Student: The target is autophagy-related protein 8, a ubiquitin-like protein of eukaryotes. Its sequence is: MRSAFKNEHSFEKRKAEAERIRQKYPDRIPVICEKADRTDIPTIDKKKYLVPSDLTVGQFVYVIRKRIKLAPEKAIFIFVDEVLPATAALMSAIYEEHKDEDGFLYVSYSGENTFGQL

The starting design is a 66-residue minibinder: PPPDDDYVEDEELKIYIPMYYLELIYLAIARYYREAGDEEGLAAVTAFYRSIARRKQAQVDEIRAR

Predicted complex (target, then binder):
């Protein structure tokens, strides 16, 4: 549950950034995507995403797979608030329900589909 | 301005989004061949899909290098 982005930046700075991005790009969703701790999946090179409001969770997962160059036979799982969202769900709907108090949507990825068991 | 350069940009997404749909089509065709036991058809469609995917990844890599 620890976010490196939250550790690196104060709440005030994160909130100001999210507010600025939402004003400048009102049809985009500011997403922070980070690797879940202690998984052997590659670490993503960029954590900040401006996601179109009509992008689905499945499409976002595809983008992440491509950025980490994950072999097609390898599994990847996306978690929001420790839950696996439906692949057909819109990222905009996830944002409205799960956005952080700072205005970012926090997403983690893992090679394992069991959250909280380890 | 420069702070927004930290974000994954729309130019890459314009490549990834059509590729997402192409992969769904590929998986449906691959499943058809696999269930039919047609190993030759499965190998052919997989090679074709992978050649396109490799080409599109090179386009993304070029954008990221700019």
């Amino acid at each position: 549950m620890r976010s490196a982005f939250k550790n690196e930046h104060s709440f005030e700075k994160r909130k100001a950034e999210a507010e600025r991005i939402r004003q400048k790009y009102p049809d985009r969703i500011p997403v922070i995507c980070e690797k879940a701790d202690r998984t052997d999946i590659p670490t993503i090179d960029k954590k900040k995403y401006l996601v179109p409001s009509d992008l689905t969770v499945g499409q976002f997962v595809y983008v992440i797979r491509k950025r980490i160059k994950l072999a097609p036979e390898k599994a990847i799982f996306i978690f929001v608030d420790e839950v696996l969202p439906a692949t057909a769900a819109l990222m905009s709907a996830i944002y409205e329900e799960h956005k952080d108090e700072d205005g970012f949507l926090y997403v983690s990825y893992s090679g394992e589909n069991t959250f909280g068991q380890l | 301005p420069p702070p927004d350069d930290d974000y994954v940009e729309d130019e890459e997404l314009k490549i990834y989004i059509p590729m997402y749909y192409l992969e769904l089509i590929y998986l449906a065709i691959a499943r058809y061949y696999r269930e039919a036991g047609d190993e030759e058809g499965l190998a052919a469609v997989t090679a074709f899909y992978r050649s396109i995917a490799r080409r599109k990844q090179a386009q993304v890599d070029e954008i990221r290098a700019r």

Where does it sit on the target?

Tutor: The binder's opening loop follows the target strand from Lys48 to Pro52, beside a pocket lined by Glu17, Ile21, Leu50 and Phe104. Its first helix lies against the target helix bearing Gln59, Tyr62 and Arg67. All structures here are computed models, so every outcome is a prediction rather than a measurement.

Student: Binder Val8 touches target Lys46, Tyr49 and Arg67, and pairs its backbone with Lys48. Would V8I tighten or loosen the grip?

Tutor: Neither, the predictions suggest, so the starting design remains the current lead. Ile8 keeps the Lys48 pairing and Tyr49 contact but leaves Lys46 and Arg67. The extra carbon seems to offer no net benefit.

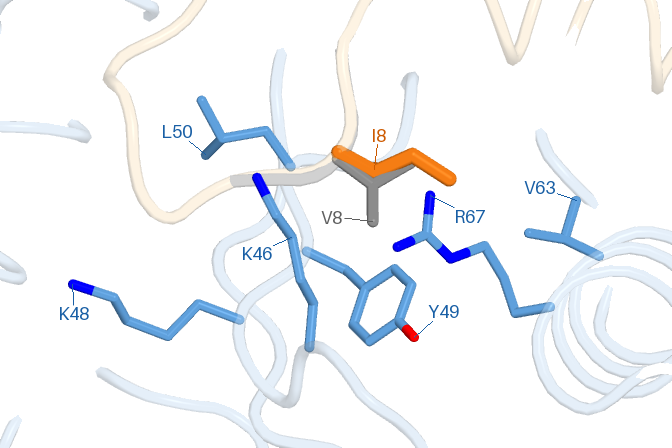
V8I is shown with the old side chain gray, the new one orange, and target residues including Lys48, Tyr49 and Arg67 blue. Only one of the repeated predictions is pictured each time, with dashes for its possible hydrogen bonds; some don't hold up in repeat predictions, and the text doesn't count them.

Student: Binder Asp4 contacts target Arg20, Lys24 and Tyr25, Asp5 grazes Lys46, and Tyr7 occupies the Ile21 pocket. Can you tell me whether D4S+D5E+Y7N damages the interface?

Tutor: No, predicted binding benefits, and this becomes the current lead. Ser4 makes little contact, Glu5 forms a salt bridge with target Lys48, and Asn7 hydrogen-bonds to Arg28. The pose shifts, exchanging binder Val8's backbone bond to Lys48 for one between binder Asp6 and target Leu50. That realignment may help, but no mutation can be credited individually.

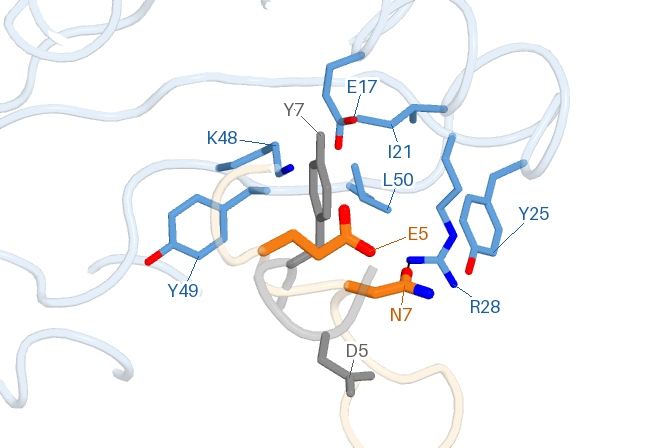
Y7N and D5E appear with target Glu17, Arg28, Lys48 and Leu50.

Student: Binder Arg64 rests against target Arg67 despite their like charges. Would R64E compromise the hold?

Tutor: Yes, the predicted hold is weaker. Reversing the charge looks attractive on paper, but the variant has no reliable pose, so contacts cannot explain the loss.

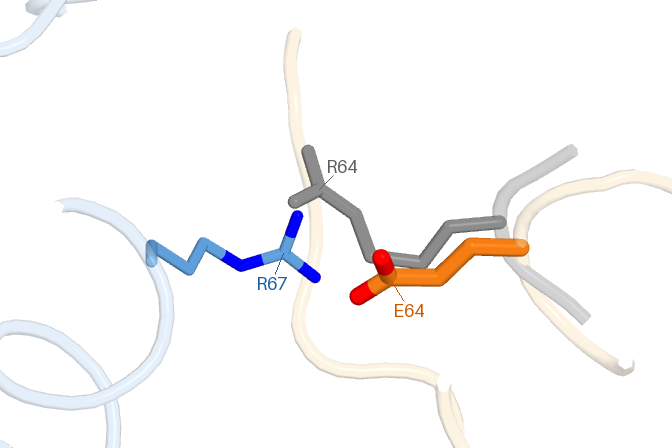
R64E is shown with target Arg67.

Student: Binder Asn7 contacts target Arg28 and Leu50. Would N7W tighten or loosen the grip?

Tutor: Loosen it, in the models. Trp7 fills the pocket, reaching target Glu17, Ile21, Pro30 and Phe104, but the pose shifts and the backbone pairing reverts to the starting arrangement. Filling the pocket from this position probably costs a better loop alignment.

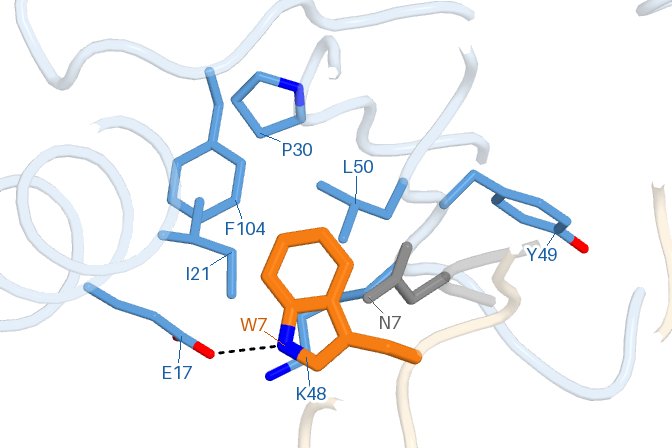
N7W appears with target Glu17, Ile21, Pro30 and Phe104, the old binder overlaid on the new pose.

Student: Binder Glu5 forms a salt bridge with target Lys48 and sits near the like-charged Glu17. Does E5S damage the interface?

Tutor: Yes, binding is predicted to suffer. Ser5 finds no lasting contact, the pose moves, and binder Asp6 loses its backbone bond to target Leu50. In this lead, the bridge to Lys48 may be what steadies the loop.

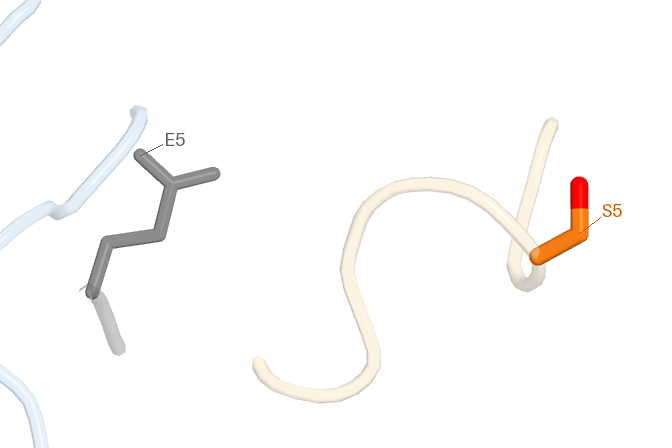
E5S is shown with the old binder overlaid on the new pose.

Student: Binder Ser4 only brushes target Lys46 and Lys48. Would S4D compromise the hold?

Tutor: Unlikely; the predicted hold tightens greatly, making this the current lead. Asp4, the starting residue, now forms a salt bridge with Lys48. In the shifted loop, its negative charge seems well placed to meet that lysine.

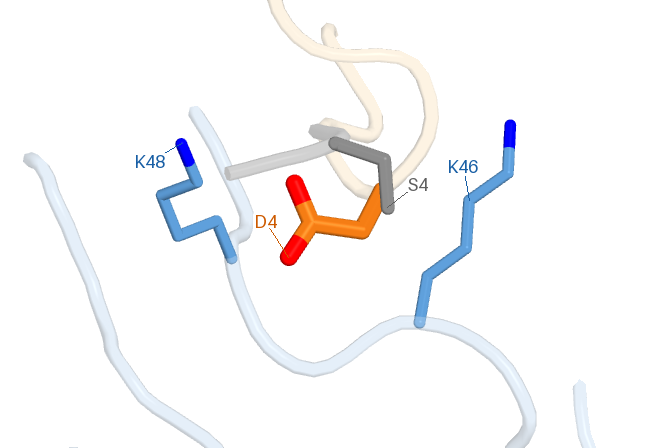
S4D is shown beside target Lys46 and Lys48.

Student: Binder Glu5 now lies against target Lys48 and Leu50, still near Glu17. Would E5F tighten or loosen the grip?

Tutor: Tighten it, by prediction, and the mutation is kept. Phe5 enters the pocket, touching target Glu17, Ile21, Lys48, Tyr49, Leu50 and Phe104. With binder Asp4 already engaging Lys48, the gain could come from removing a repelled charge, adding hydrophobic contact, or both.

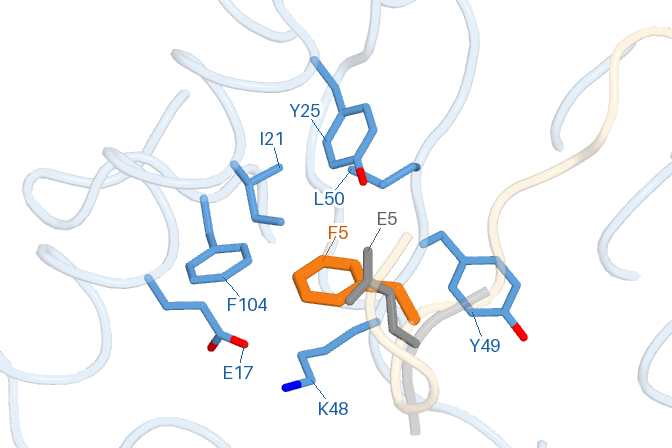
E5F appears among target Glu17, Ile21, Leu50 and Phe104.

Student: Next to Phe5 in that pocket, binder Asp6 pairs its backbone with target Lys48 and Leu50 and forms a salt bridge with Arg67, which binder Arg64 also touches. Can you tell me whether F5W+D6Q+R64E damages the interface?

Tutor: Yes, predicted binding suffers badly. Trp5 still fills the pocket and Glu64 bridges to Arg67, while Gln6 keeps the backbone pairing but trades its salt bridge for a hydrogen bond. Losing Asp6's charge may matter, and R64E was unfavorable alone, but the effects cannot be separated here.

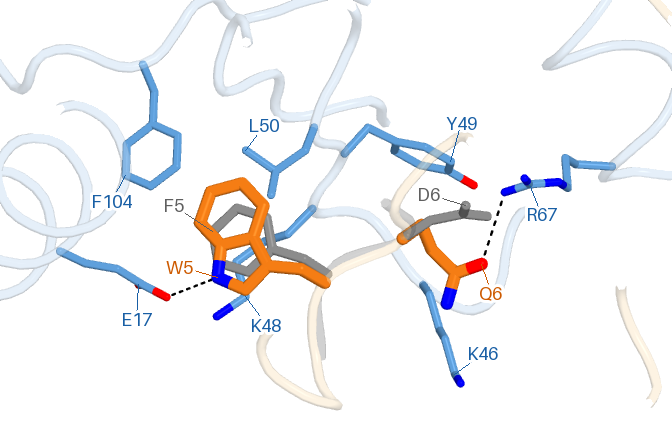
F5W and D6Q appear with target Glu17, Lys48, Arg67 and Phe104.

Student: Gln57, on the binder's second helix, hardly reaches target Lys66. Would Q57W compromise the hold?

Tutor: Yes, severely, according to the models. Trp57 contacts target Lys66 and Pro72, but binder Asn7 and Leu13 lose touch with target Leu50 and Leu55, respectively. The bulky ring may disturb the fit elsewhere.

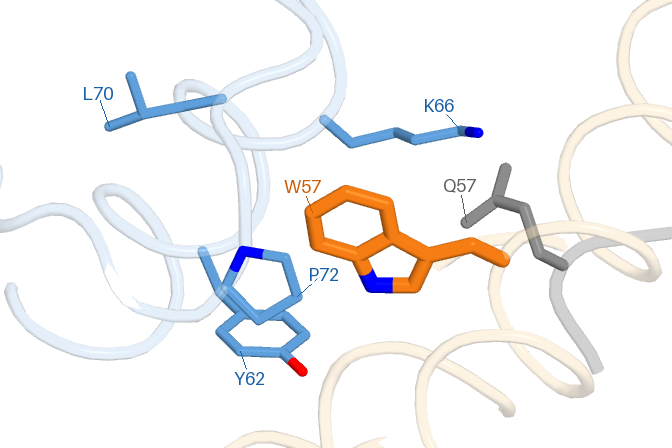
Q57W is shown with target Tyr62, Lys66, Leu70 and Pro72.

Student: Back to binder Phe5, in the pocket by target Ile21 and Phe104. Would F5D tighten or loosen the grip?

Tutor: It is predicted to loosen it greatly. Asp5 gains salt bridges with target Arg20 and Lys48 but gives up the hydrophobic contacts. A negative charge near Glu17, at a largely oily pocket, probably costs more than those bridges return.

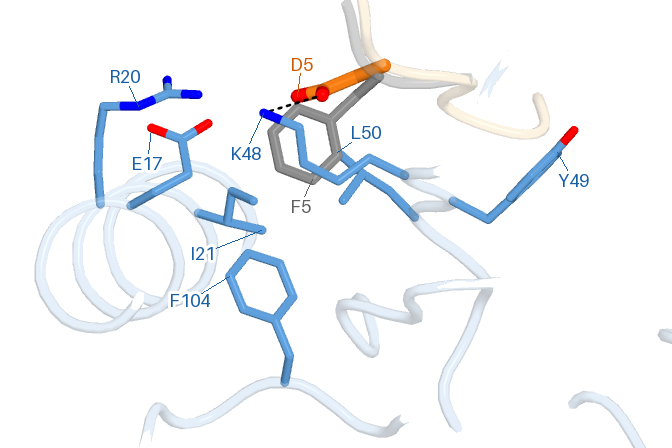
F5D appears with target Glu17, Arg20, Ile21 and Lys48.

Student: Does F5T, replacing the same pocket-filling ring, damage the interface?

Tutor: No, predicted binding holds, and the current lead keeps Phe5. Thr5 touches only target Lys48 and Leu50, so a ring is apparently optional. The gain from E5F may therefore owe much to removing the charge.

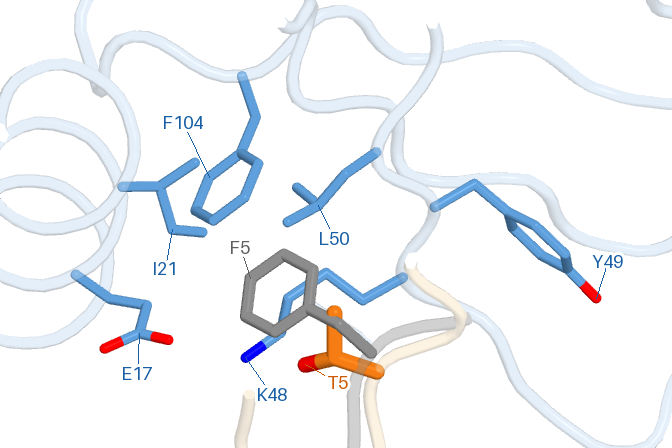
F5T appears with target Ile21, Lys48, Leu50 and Phe104.

Student: Binder Asp6 pairs with the target strand, touches Tyr49 and bridges to Arg67. Would D6E compromise the hold?

Tutor: Yes, the modeled hold is far weaker. Glu6 keeps those interactions and also touches target Lys46, while binder Pro3 loses its backbone hydrogen bond to that lysine and Asn7 leaves target Leu50. The extra length may unsettle the loop, though the contacts hardly explain so large a drop.

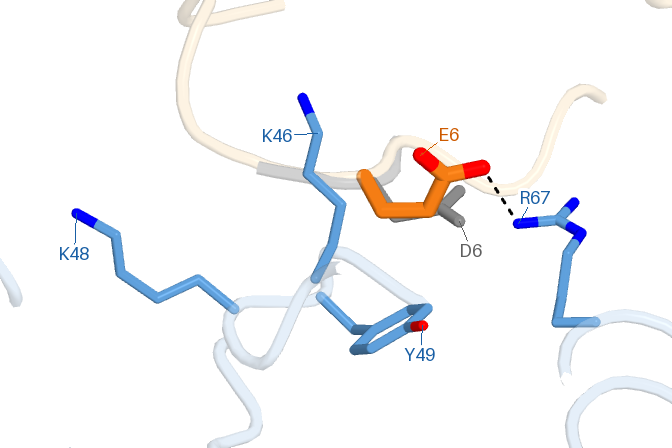
D6E is shown with target Lys46, Lys48, Tyr49 and Arg67.

Student: Tyr20, on the binder's first helix, lies against target Gly58, Gln59 and Tyr62. Would Y20E tighten or loosen the grip?

Tutor: Loosen it sharply, the predictions say. No trustworthy pose emerges, so the new contacts are unknown. A flat ring can cover the surface a glycine leaves exposed, and a charged, flexible glutamate is presumably a poor substitute.

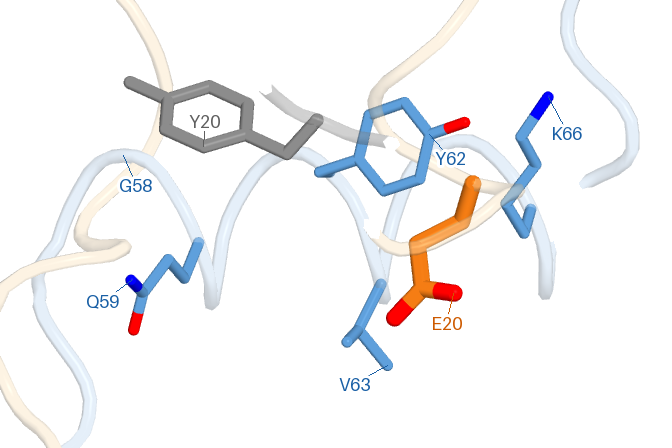
Y20E, overlaid on the earlier design's pose, appears with target Gly58, Gln59 and Tyr62.

Student: A turn further along, binder Glu23 touches target Tyr62. Can you tell me whether E23H damages the interface?

Tutor: No, binding is expected to benefit, and this becomes the current lead. His23 contacts target Tyr62, Arg65 and Pro72, hydrogen-bonding to the proline's backbone. Binder Tyr26 also reaches Pro72, and the binder's own Tyr49 hydrogen-bonds to target Tyr62. The polar ring seems to extend the interface along this edge.

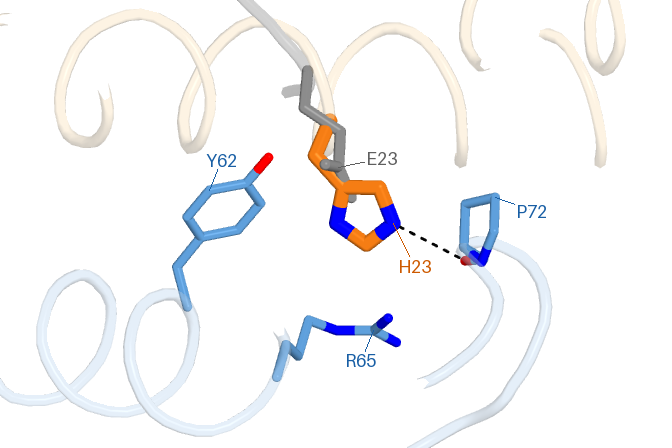
E23H is shown with target Tyr62, Arg65 and Pro72.

Student: Binder Phe5 fills the pocket, Asp6 holds the target strand and Arg67, and Arg64 also touches Arg67. Would F5D+D6R+R64Y compromise the hold?

Tutor: Yes, the predicted loss is large. Asp5 and Arg6 merely graze target Leu50, and Tyr64 scarcely meets Arg67. Losing pocket contacts and backbone pairing together is the likely cause, though each mutation's share is unclear.

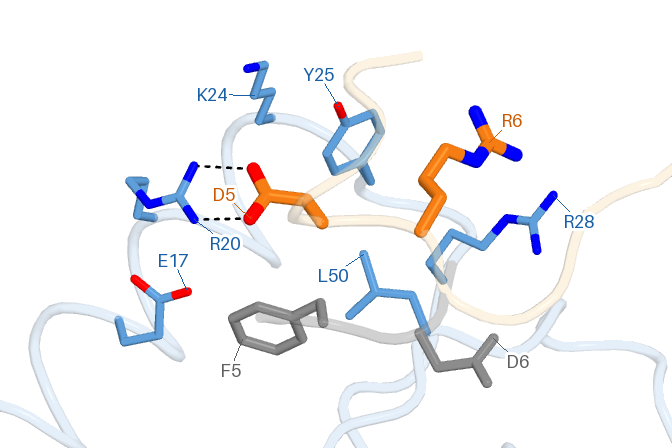
F5D and D6R appear with target Glu17, Arg28 and Leu50, the old binder overlaid on the new pose.

Student: Binder Val8 now bonds through its backbone to target Arg28 and Leu50, and touches Val51 and Val63. Would V8I tighten or loosen the grip here?

Tutor: Probably neither, by prediction, so Val8 stays. Ile8 keeps the backbone bonds and rests against target Tyr49, Pro52, Phe60 and Val63. Either branched hydrophobic side chain seems to suit this patch.

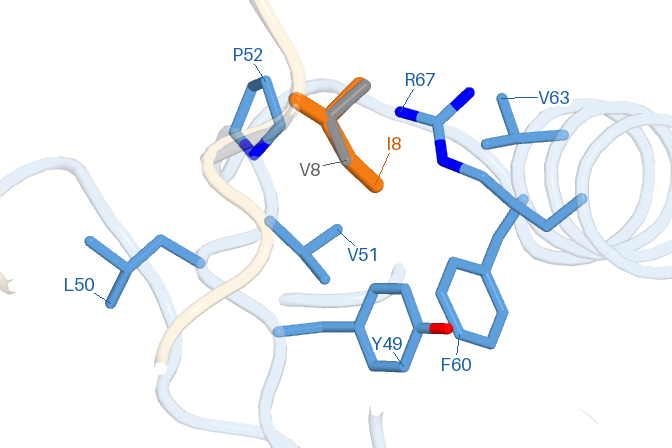
V8I appears among target Tyr49, Pro52, Phe60 and Val63.

Student: Binder Asp6 still has its strand pairing and salt bridge to target Arg67. Does D6M damage the interface?

Tutor: Yes, computed binding suffers heavily. Met6 preserves the pairing and touches target Tyr49 and Arg67, but cannot form a salt bridge, and binder Glu12 loses its own bridge to Arg67. Taken with D6E, this suggests that both charge and short reach matter.

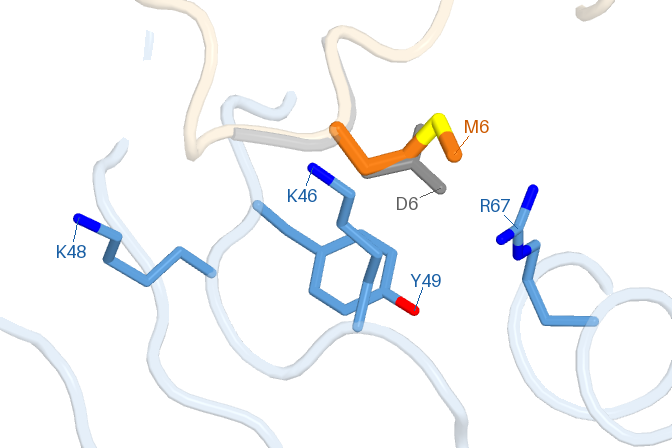
D6M is shown with target Lys46, Lys48, Tyr49 and Arg67.

Student: Binder Asn7 now only skims target Arg28 and Leu50. Would N7Y compromise the hold?

Tutor: Unlikely; the predicted hold stays about the same, and Asn7 remains. Tyr7 lies against target Tyr25, Arg28 and Leu50 and hydrogen-bonds to Arg28, without evident benefit. With Phe5 occupying the pocket, this ring apparently settles outside it and leaves the loop aligned.

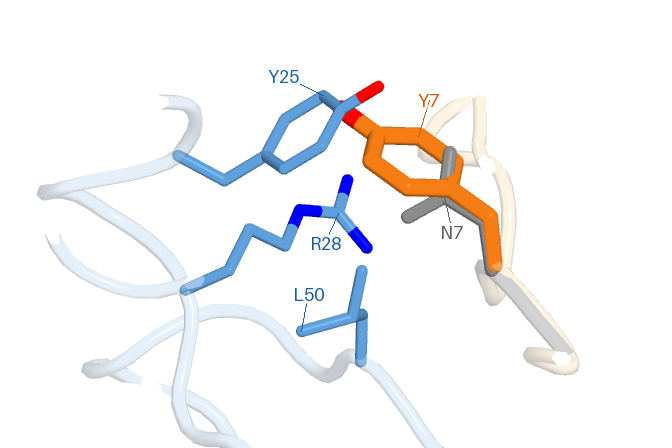
N7Y is shown with target Tyr25, Arg28 and Leu50.

Student: Which design ranks best overall?

Tutor: The one carrying D5F+Y7N+E23H relative to the start, with Asp4 restored. It has a confidently modeled interface and is predicted to bind far better than the starting design. Its sequence is: PPPDFDNVEDEELKIYIPMYYLHLIYLAIARYYREAGDEEGLAAVTAFYRSIARRKQAQVDEIRAR

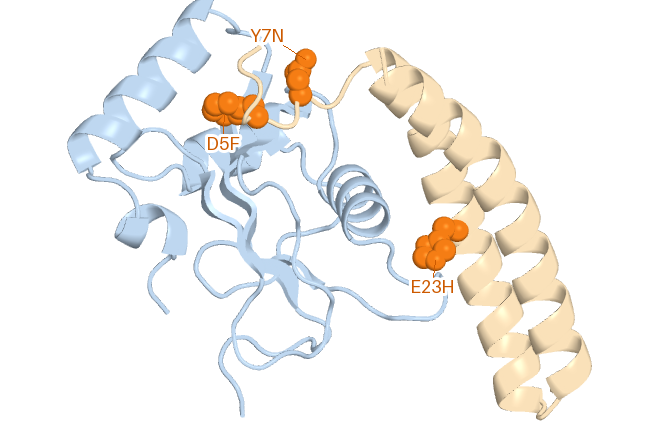
The whole final complex shows the target in pale blue and the binder in pale orange, with side chains that differ from the start as orange spheres.

Student: So what does this target want from a binder?

Tutor: The predictions favor a loop whose backbone, at positions 6 and 8, pairs with the target strand. They favor Asp4 facing target Lys48, and specifically aspartate at 6 facing Arg67. With Asp4 present, position 5 does best uncharged, as phenylalanine or threonine. Position 8 accepts valine or isoleucine, and position 7 accepts asparagine or, alongside Phe5, tyrosine. On the binder's helix, they favor Tyr20 over target Gly58 and Tyr62, and His23 reaching Pro72.

They argue against an acid at 5 once Asp4 is present, longer or uncharged replacements at 6, a tryptophan at 7 that realigns the loop, tryptophan at 57, and glutamate at 20 or 64. Added contacts appear to be a poor trade when they disturb the loop's fit along the target strand.